# Design review: a minibinder for a Bacteroidota single-stranded DNA-binding protein

The binder covers a stretch of β-strands and adjoining loops on a single-stranded DNA-binding protein from Bacteroidota, where exposed hydrophobic side chains lie among basic and polar ones. All structures and effects on binding described here are inferred by computation, not observed in experiments.

Target sequence: MNIIGRVTKDAEVRTLSNSKQVVNFSVAINDSYRNKAGERIEQTTYFDCAYWITPKVAEILTKGSIVELTGRVSARAWTGSNGETHAGLNFNTSQIKLHGGGKKSQMAQASTGNKNDKTAEDLPF

Starting binder, 88 residues in three helices: SDETLMRIFQKVMDKMFDNEDEVFDELKEAAEENGASEETLKKVAKKIVKRLMKELGISKREGAAVFDEAADIAVAMYEYMKEMMENQ

This is the structural model for those sequences.
Amino acid sequence: MNIIGRVTKDAEVRTLSNSKQVVNFSVAINDSYRNKAGERIEQTTYFDCAYWITPKVAEILTKGSIVELTGRVSARAWTGSNGETHAGLNFNTSQIKLHGGGKKSQMAQASTGNKNDKTAEDLPF
Amino acid sequence: SDETLMRIFQKVMDKMFDNEDEVFDELKEAAEENGASEETLKKVAKKIVKRLMKELGISKREGAAVFDEAADIAVAMYEYMKEMMENQ
């Protein structure tokens, strides 16, 4: 399954008990329709995403990045510590394409101030 | 090549994601029967990854470079999902 959306905040690298790292990030997909009154109604769907292969991907997963993700969606429900029921959309990610946005590449180029002939937009992640 | 290994890794990860509930249940069952030691979980995870690679038609030689890390990820995914269930 493929999704295209905007990263909502800078990705977080989390270290697990066997020293393996997971990259956690959230992707928003905005959609809109017109209701029966002709009003434009906007909807936002959030995916709680995980990427397991390398923590290096966190460097491109900054707030505002537009990404295309390949992987698997699942819906999860769980009971919180206070007995409340929660639900969410999870996305286990196998591939990431950066389509643009975010602040990393622009800020990095502005700060180098030197020969910077190469900007990679396509990363092999 | 690095690109070939990444493609193999991604295929194994996709297969693992497609079987996420089964992988979780197998590791949970092993932990309940034999204790949740890292060694026990890794041993079961290796059996799982070997099975998934066979289903994908990935030979031992082709998968050797990613096999151990894929097993580590399977254990990590089990712990991650367990924590999400306990905290959320």
């Amino acid at each position: 399954m493929n999704i295209i959306g905007r990263v909502t905040k800078d990705a977080e690298v989390r270290t697990l008990s066997n020293s393996k790292q997971v990259v956690n990030f959230s992707v928003a997909i905005n959609d809109s329709y017109r209701n029966k009154a002709g009003e434009r109604i906007e909807q936002t769907t959030y995916f709680d995403c995980a990427y397991w292969i390398t923590p290096k991907v966190a460097e491109i997963l900054t707030k505002g990045s537009i990404v295309e993700l390949t992987g698997r969606v699942s819906a999860r429900a769980w009971t919180g510590s206070n007995g409340e029921t929660h639900a969410g959309l999870n996305f286990n990610t196998s591939q990431i394409k950066l389509h643009g946005g975010g602040k990393k590449s622009q800020m990095a180029q502005a700060s180098t101030g030197n020969k910077n002939d190469k900007t990679a937009e396509d990363l092999p992640f | 090549s690095d690109e070939t290994l990444m493609r193999i890794f991604q295929k194994v990860m996709d297969k693992m994601f497609d079987n996420e509930d089964e992988v979780f249940d197998e590791l949970k069952e092993a932990a309940e029967e034999n204790g949740a030691s890292e060694e026990t979980l890794k041993k079961v995870a290796k059996k799982i990854v070997k099975r998934l690679m066979k289903e994908l038609g990935i030979s031992k030689r082709e998968g050797a470079a990613v096999f151990d890390e894929a097993a580590d990820i399977a254990v990590a995914m089990y712990e991650y999902m367990k924590e999400m269930m306990e905290n959320q």

At the start, binder helix 1 runs past target Trp52, Ile53, Arg72 and Asn92 to Gln95. Helix 3 also meets target Trp52, along with Arg14, Lys20 and their neighbors, while helix 2 reaches target Asn18. All mutations are in the binder, and each variant is compared with the current lead, the best design up to that point.

## 1. I73M

Ile73, in helix 3, rests against target Lys20 and Trp52. With methionine, the variant ranks far lower and cannot be placed reliably on the target. A longer, more flexible chain may fill this space less well than branched isoleucine.

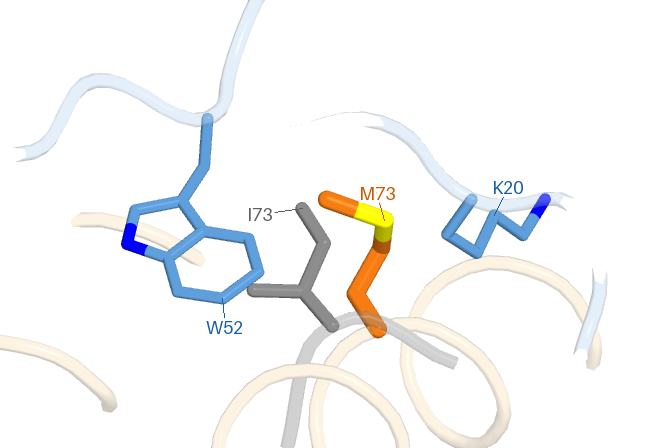
I73M near target Lys20 and Trp52, with the old side chain gray, the new one orange and target residues blue. These views use one predicted model apiece and draw its polar contacts as dashes; the discussion ignores those that don't recur across predictions.

## 2. F17I/E39K/A65V

Phe17, in helix 1, touches target Trp52, Arg72 and Asn92 to Ser94, whereas Glu39 and Ala65 have no lasting contact. This variant is predicted to bind better and becomes the current lead.

Ile17 touches just target Asn92 and Ser94. Binder Gln10 gains a hydrogen bond to the target Ser94 backbone, Asp14 bonds to target Gln95, and Glu20 settles against target Arg72, although Met6 and Met13 lose some hydrophobic contact. The smaller side chain may let helix 1 seat better, but the three mutations are not tested separately.

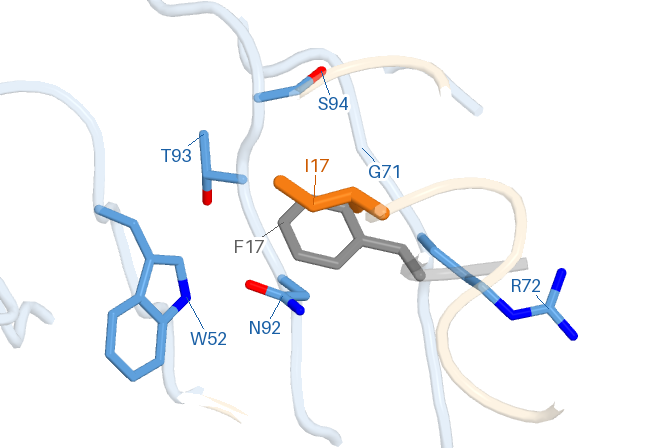
F17I with target Trp52, Gly71, Arg72 and Asn92 to Ser94.

## 3. E20K

Glu20, in helix 1, forms a salt bridge with target Arg72 and a hydrogen bond with target Asn92. The modelled interaction gets much weaker. Lysine reaches both residues but makes neither bond, and binder Asp21 also loses its bridge to that arginine. Repulsion between positive charges is the likely cause.

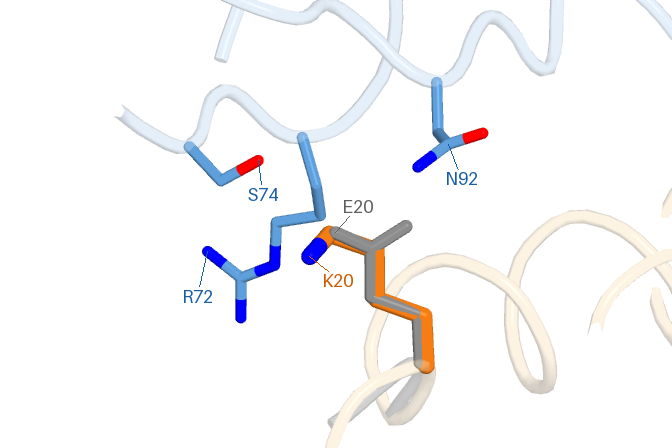
E20K with target Arg72, Ser74 and Asn92.

## 4. M13K/E20D/E83Q

Met13 touches target Ile53, Glu20 bonds to target Arg72 and Asn92, and Glu83 pairs with target Arg14. The combination ranks far lower. Lys13 keeps its contact, Asp20 keeps its bonds but lies less snugly against the arginine, and Gln83 makes a hydrogen bond instead of a salt bridge. A charge beside hydrophobic target Ile53 or the shorter acid could be responsible.

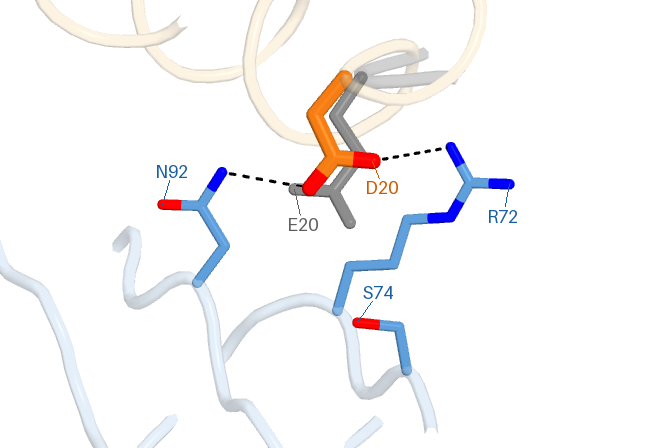
E20D with target Arg72, Ser74 and Asn92.

## 5. E38L

Glu38, in helix 2, only grazes target Asn18. Leucine makes the modelled interaction stronger, and this variant becomes the current lead.

Leu38 sits against that asparagine. On helix 3, Ala76 and Glu79 now touch target Leu16, and Glu79 hydrogen-bonds to the target Ser17 backbone. Replacing a charge with a nonpolar surface probably helps this target loop settle against the binder.

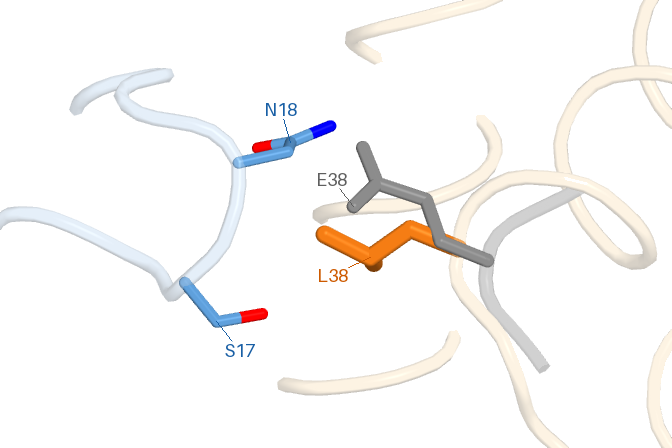
E38L with target Ser17 and Asn18.

## 6. I17L

Ile17 lies against target Asn92 and Ser94. Its isomer leucine is predicted to bind worse. It touches the same residues, but binder Asp14 loses its bond to target Gln95, and Glu20 its bridge to target Arg72. The position of the branch seems to affect how the polar neighbors line up.

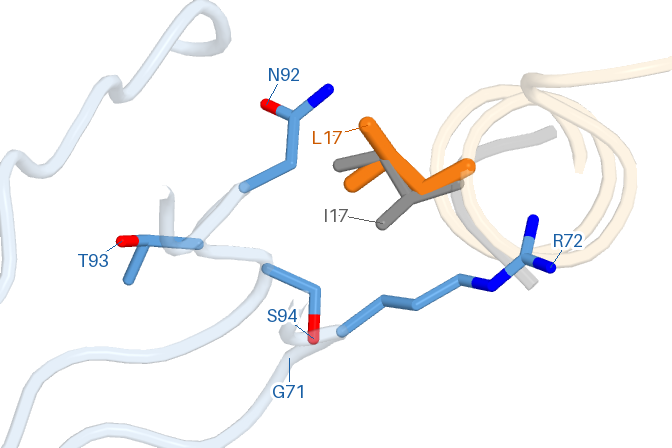
I17L with target Gly71, Arg72 and Asn92 to Ser94.

## 7. M6F

Met6, early in helix 1, just brushes target Ile53. The ranking is essentially unchanged, and the current lead stays. Phenylalanine makes equally faint contact, suggesting that this position is too peripheral to use the ring.

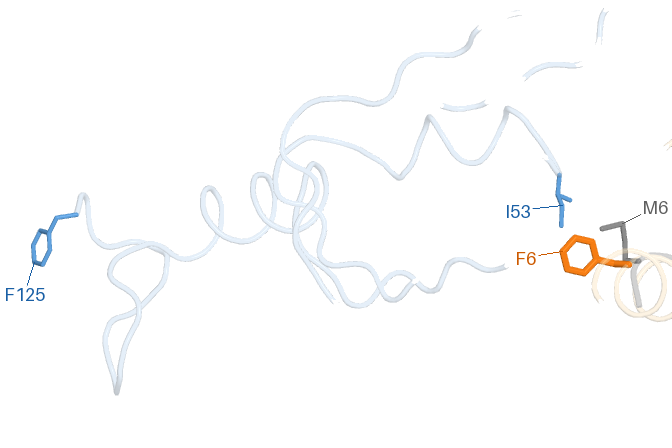
M6F with target Ile53 and Phe125.

## 8. A76H/E83Q/Q88K

Ala76 nestles among target Leu16, Lys20 and Trp52, Glu83 pairs with target Arg14, and the terminal Gln88 touches target Arg76 and Trp78. Together, the mutations leave the modelled interaction much weaker.

His76 adds a hydrogen bond to the target Ser17 backbone, but binder Asp72 and Glu79 lose their backbone bonds to that loop. Gln83 scarcely reaches its arginine, and Lys88 retains only the tryptophan. Histidine may crowd the loop, though its effect is not isolated.

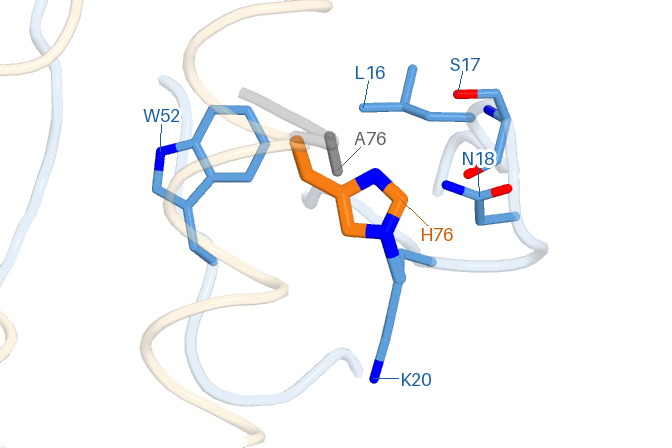
A76H with target Leu16, Ser17, Asn18, Lys20 and Trp52.

## 9. M13V/E29A/D68E

Met13 touches target Ile53, while Glu29 and Asp68 have no stable partner on the target. This variant ranks about level and is not kept. Valine preserves the contact and the other two positions still make none, so a smaller hydrophobic residue appears sufficient at 13.

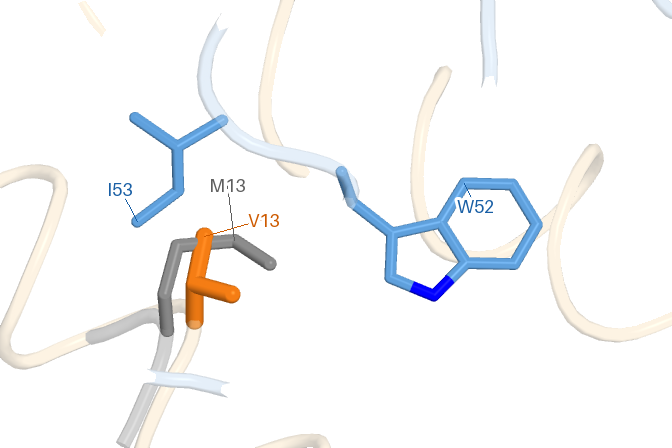
M13V with target Trp52 and Ile53.

## 10. A36G

Ala36 sits in a binder loop away from the target. Predicted binding hardly changes, and the current lead stands. Glycine makes no contact either, and any added flexibility seems unimportant here.

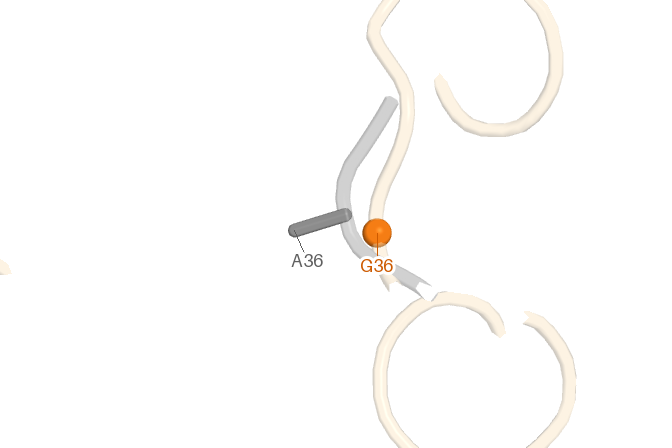
A36G, with no target residue close enough to be drawn.

## 11. D14R/I73E/M84V

Asp14 hydrogen-bonds to target Ser94 and Gln95, Ile73 touches target Trp52, and Met84 touches target Asn90. The variant is predicted to bind much worse.

Arg14 of the binder leans on target Ile53 and Gln95 without the old bonds. Glu73 leaves the tryptophan for a salt bridge with target Lys20, and Val84 makes only glancing contact. Binder Phe9, Gln10 and Glu20 also lose interactions. The new bridge apparently cannot offset these losses.

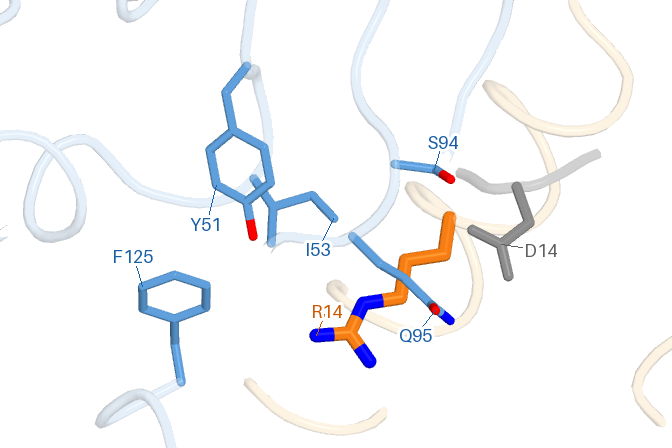
D14R with target Tyr51, Ile53, Ser94, Gln95 and Phe125.

## 12. L56M

Leu56, in helix 2, has no sustained contact with the target. The modelled interaction stays about the same, so methionine is not adopted. It also remains off the interface, as might be expected of a conservative swap there.

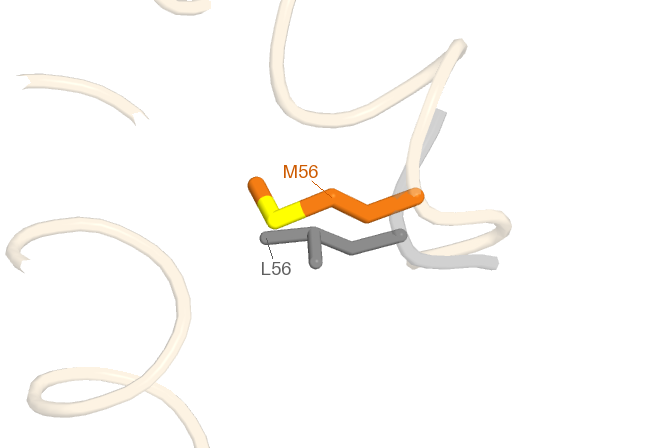
L56M, with no target residue near enough to be shown.

## 13. Q10W/E20Y/E79V

Gln10 bonds to the target Ser94 backbone, Glu20 to target Arg72 and Asn92, and Glu79 to target Ser17. This variant ranks far lower, with no dependable binding arrangement. Removing polar anchors from both helices while adding bulky rings is a plausible cause, but the contributions cannot be separated.

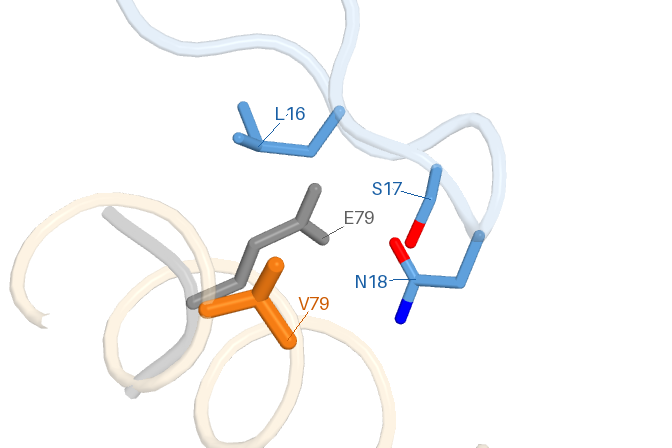
E79V, laid onto the earlier design's pose, with target Leu16, Ser17 and Asn18.

## 14. D2S/D14E/I17L

Asp2 has no lasting target contact, Asp14 bonds to target Ser94 and Gln95, and Ile17 touches target Asn92 and Ser94. The modelled interaction gets weaker. Ser2 stays clear, Leu17 keeps the same partners, and Glu14 retains its hydrogen bond only to the glutamine. I17L alone also ranks lower and could account for the decline.

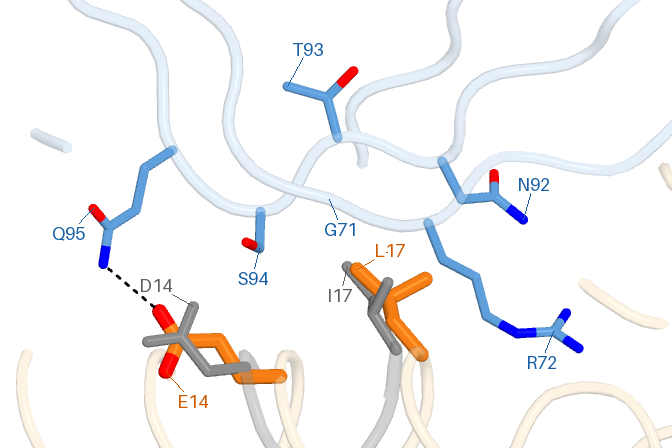
I17L and D14E with target Gly71, Arg72 and Asn92 to Gln95.

## 15. E83Q

Glu83, near the end of helix 3, forms a salt bridge with target Arg14. Glutamine ranks about the same and is not carried forward. It hydrogen-bonds to the arginine, which seems to be enough. The large drops in variants 4 and 8 therefore probably involve their other mutations.

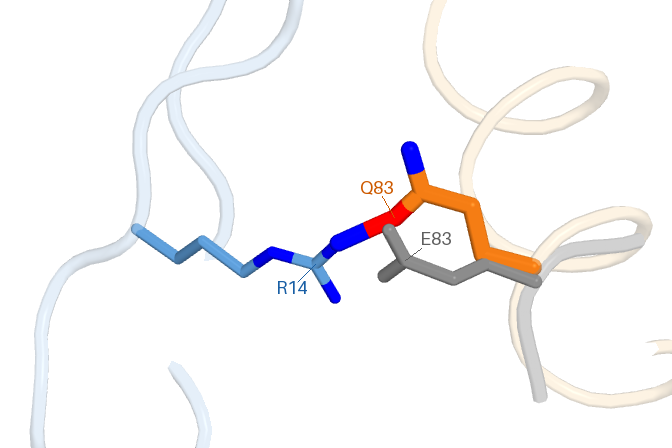
E83Q with target Arg14.

## 16. Q10N/L38F/Q88E

Gln10 bonds to the target Ser94 backbone, Leu38 touches target Asn18, and Gln88 lies against target Arg76 and Trp78. Predicted binding is much worse.

The shorter Asn10 loses its bond and only skims target Ile53. Phe38 and Glu88 keep their partners, but the contacts with target Leu16 and Ser17 gained in variant 5 disappear. Lost reach at 10 or excess bulk at 38 may explain the result.

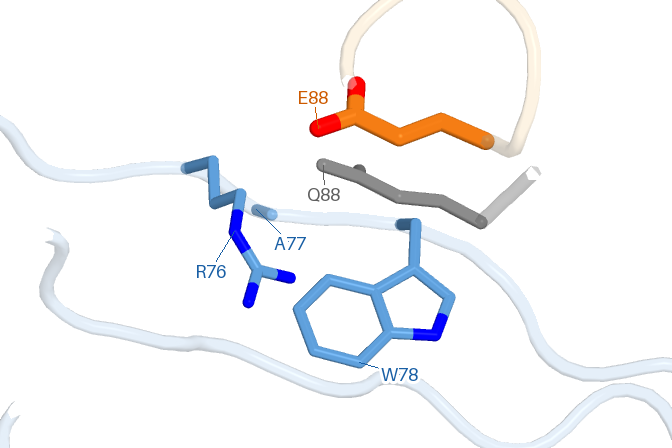
Q88E with target Arg76, Ala77 and Trp78.

## 17. M6I/A76L/E83W

Met6 grazes target Ile53, Ala76 fits among target Leu16, Lys20 and Trp52, and Glu83 pairs with target Arg14. The variant ranks far lower.

Ile6 loses contact, Leu76 keeps its neighbors, and Trp83 lies against the arginine without bonding. Binder Asp72 gains a bridge to target Lys20, but Glu79 pulls away from target Leu16 and Ser17. As in variant 8, a larger residue at 76 may be displacing the loop.

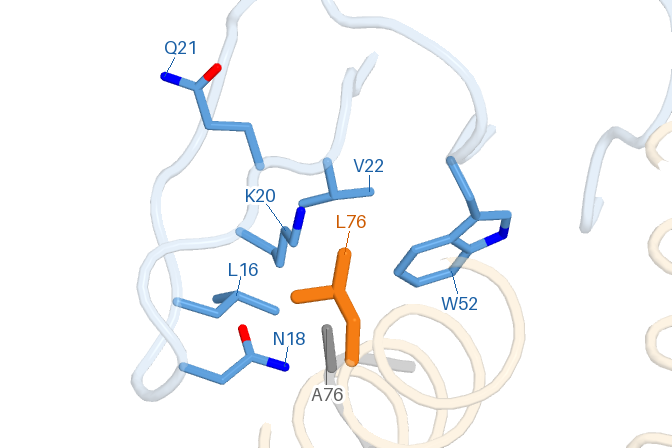
A76L with target Leu16, Asn18, Lys20, Gln21, Val22 and Trp52.

## 18. I17A/E69K/I73T

Ile17 touches target Asn92 and Ser94, Glu69 pairs with target Lys20, and Ile73 touches target Trp52. The modelled interaction becomes much weaker.

Ala17 makes little contact, and binder Asp14 loses its bond to target Gln95. Lys69 turns to the target's terminal Phe125, while Thr73 stays on the tryptophan. Reduced hydrophobic bulk and the lost salt bridge could both contribute.

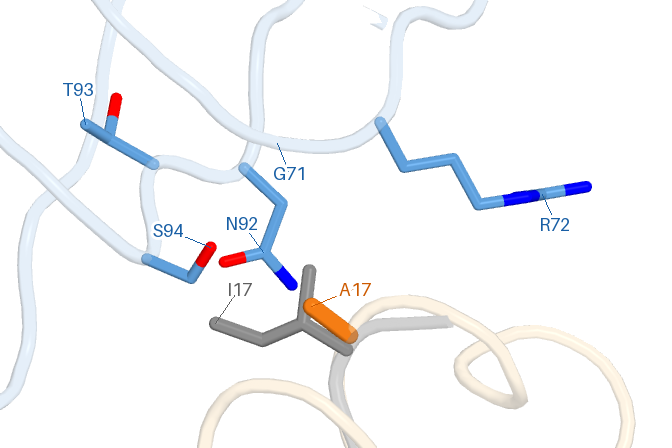
I17A with target Gly71, Arg72 and Asn92 to Ser94.

## 19. M6T/E20K/E83Q

Met6 lightly touches target Ile53, Glu20 bonds to target Arg72 and Asn92, and Glu83 pairs with target Arg14. This variant is predicted to bind far worse. Thr6 loses contact and Gln83 keeps a hydrogen bond, while the bridges from binder positions 20 and 21 to target Arg72 vanish. Given variants 3 and 15, E20K is the likeliest cause.

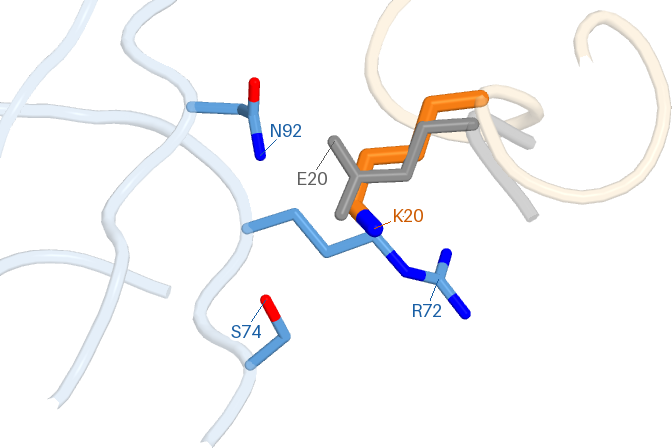
E20K with target Arg72, Ser74 and Asn92.

## The best design and what the target wants

Variant 5, carrying F17I/E38L/E39K/A65V, is the best overall. It ranks higher than the starting design, and its interface is predicted with confidence.

Final sequence: SDETLMRIFQKVMDKMIDNEDEVFDELKEAAEENGASLKTLKKVAKKIVKRLMKELGISKREGAVVFDEAADIAVAMYEYMKEMMENQ

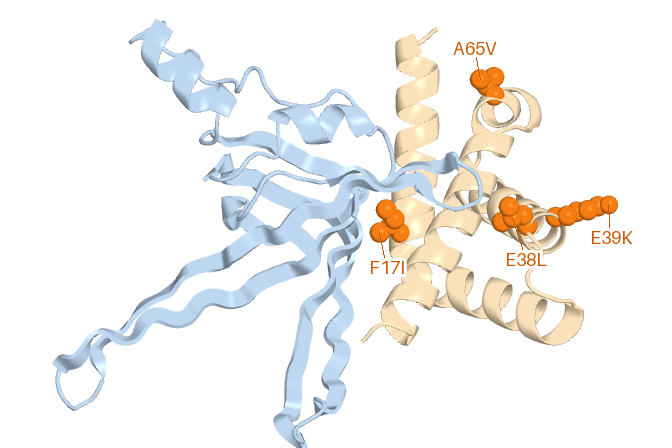
The final complex, with the target pale blue, the binder pale orange and side chains that differ from the start as orange spheres.

On helix 1, the predictions favor glutamate at 20, supported by Asp21, facing target Arg72, and isoleucine over leucine at 17. Gln10 and Asp14 supply hydrogen bonds to target Ser94 and Gln95, while Phe9 and a hydrophobic residue at 13 cover target Ile53.

On helix 3, they favor isoleucine at 73 against target Trp52, which binder Met77 and Tyr80 also cover, although those two are never varied. Leucine at 38 is preferred to glutamate beside target Asn18. A small residue at 76 appears to leave room for Glu79 to bond to the same loop, and Glu69 complements target Lys20, but that evidence comes from combined mutations. Position 83 accepts glutamate or glutamine, and the changes tried at 36 and 56 make little difference.

The predictions argue most clearly against lysine at 20 and methionine at 73. More tentatively, they discourage bulk at 76 and any change that costs helix 1 its hydrogen bonds.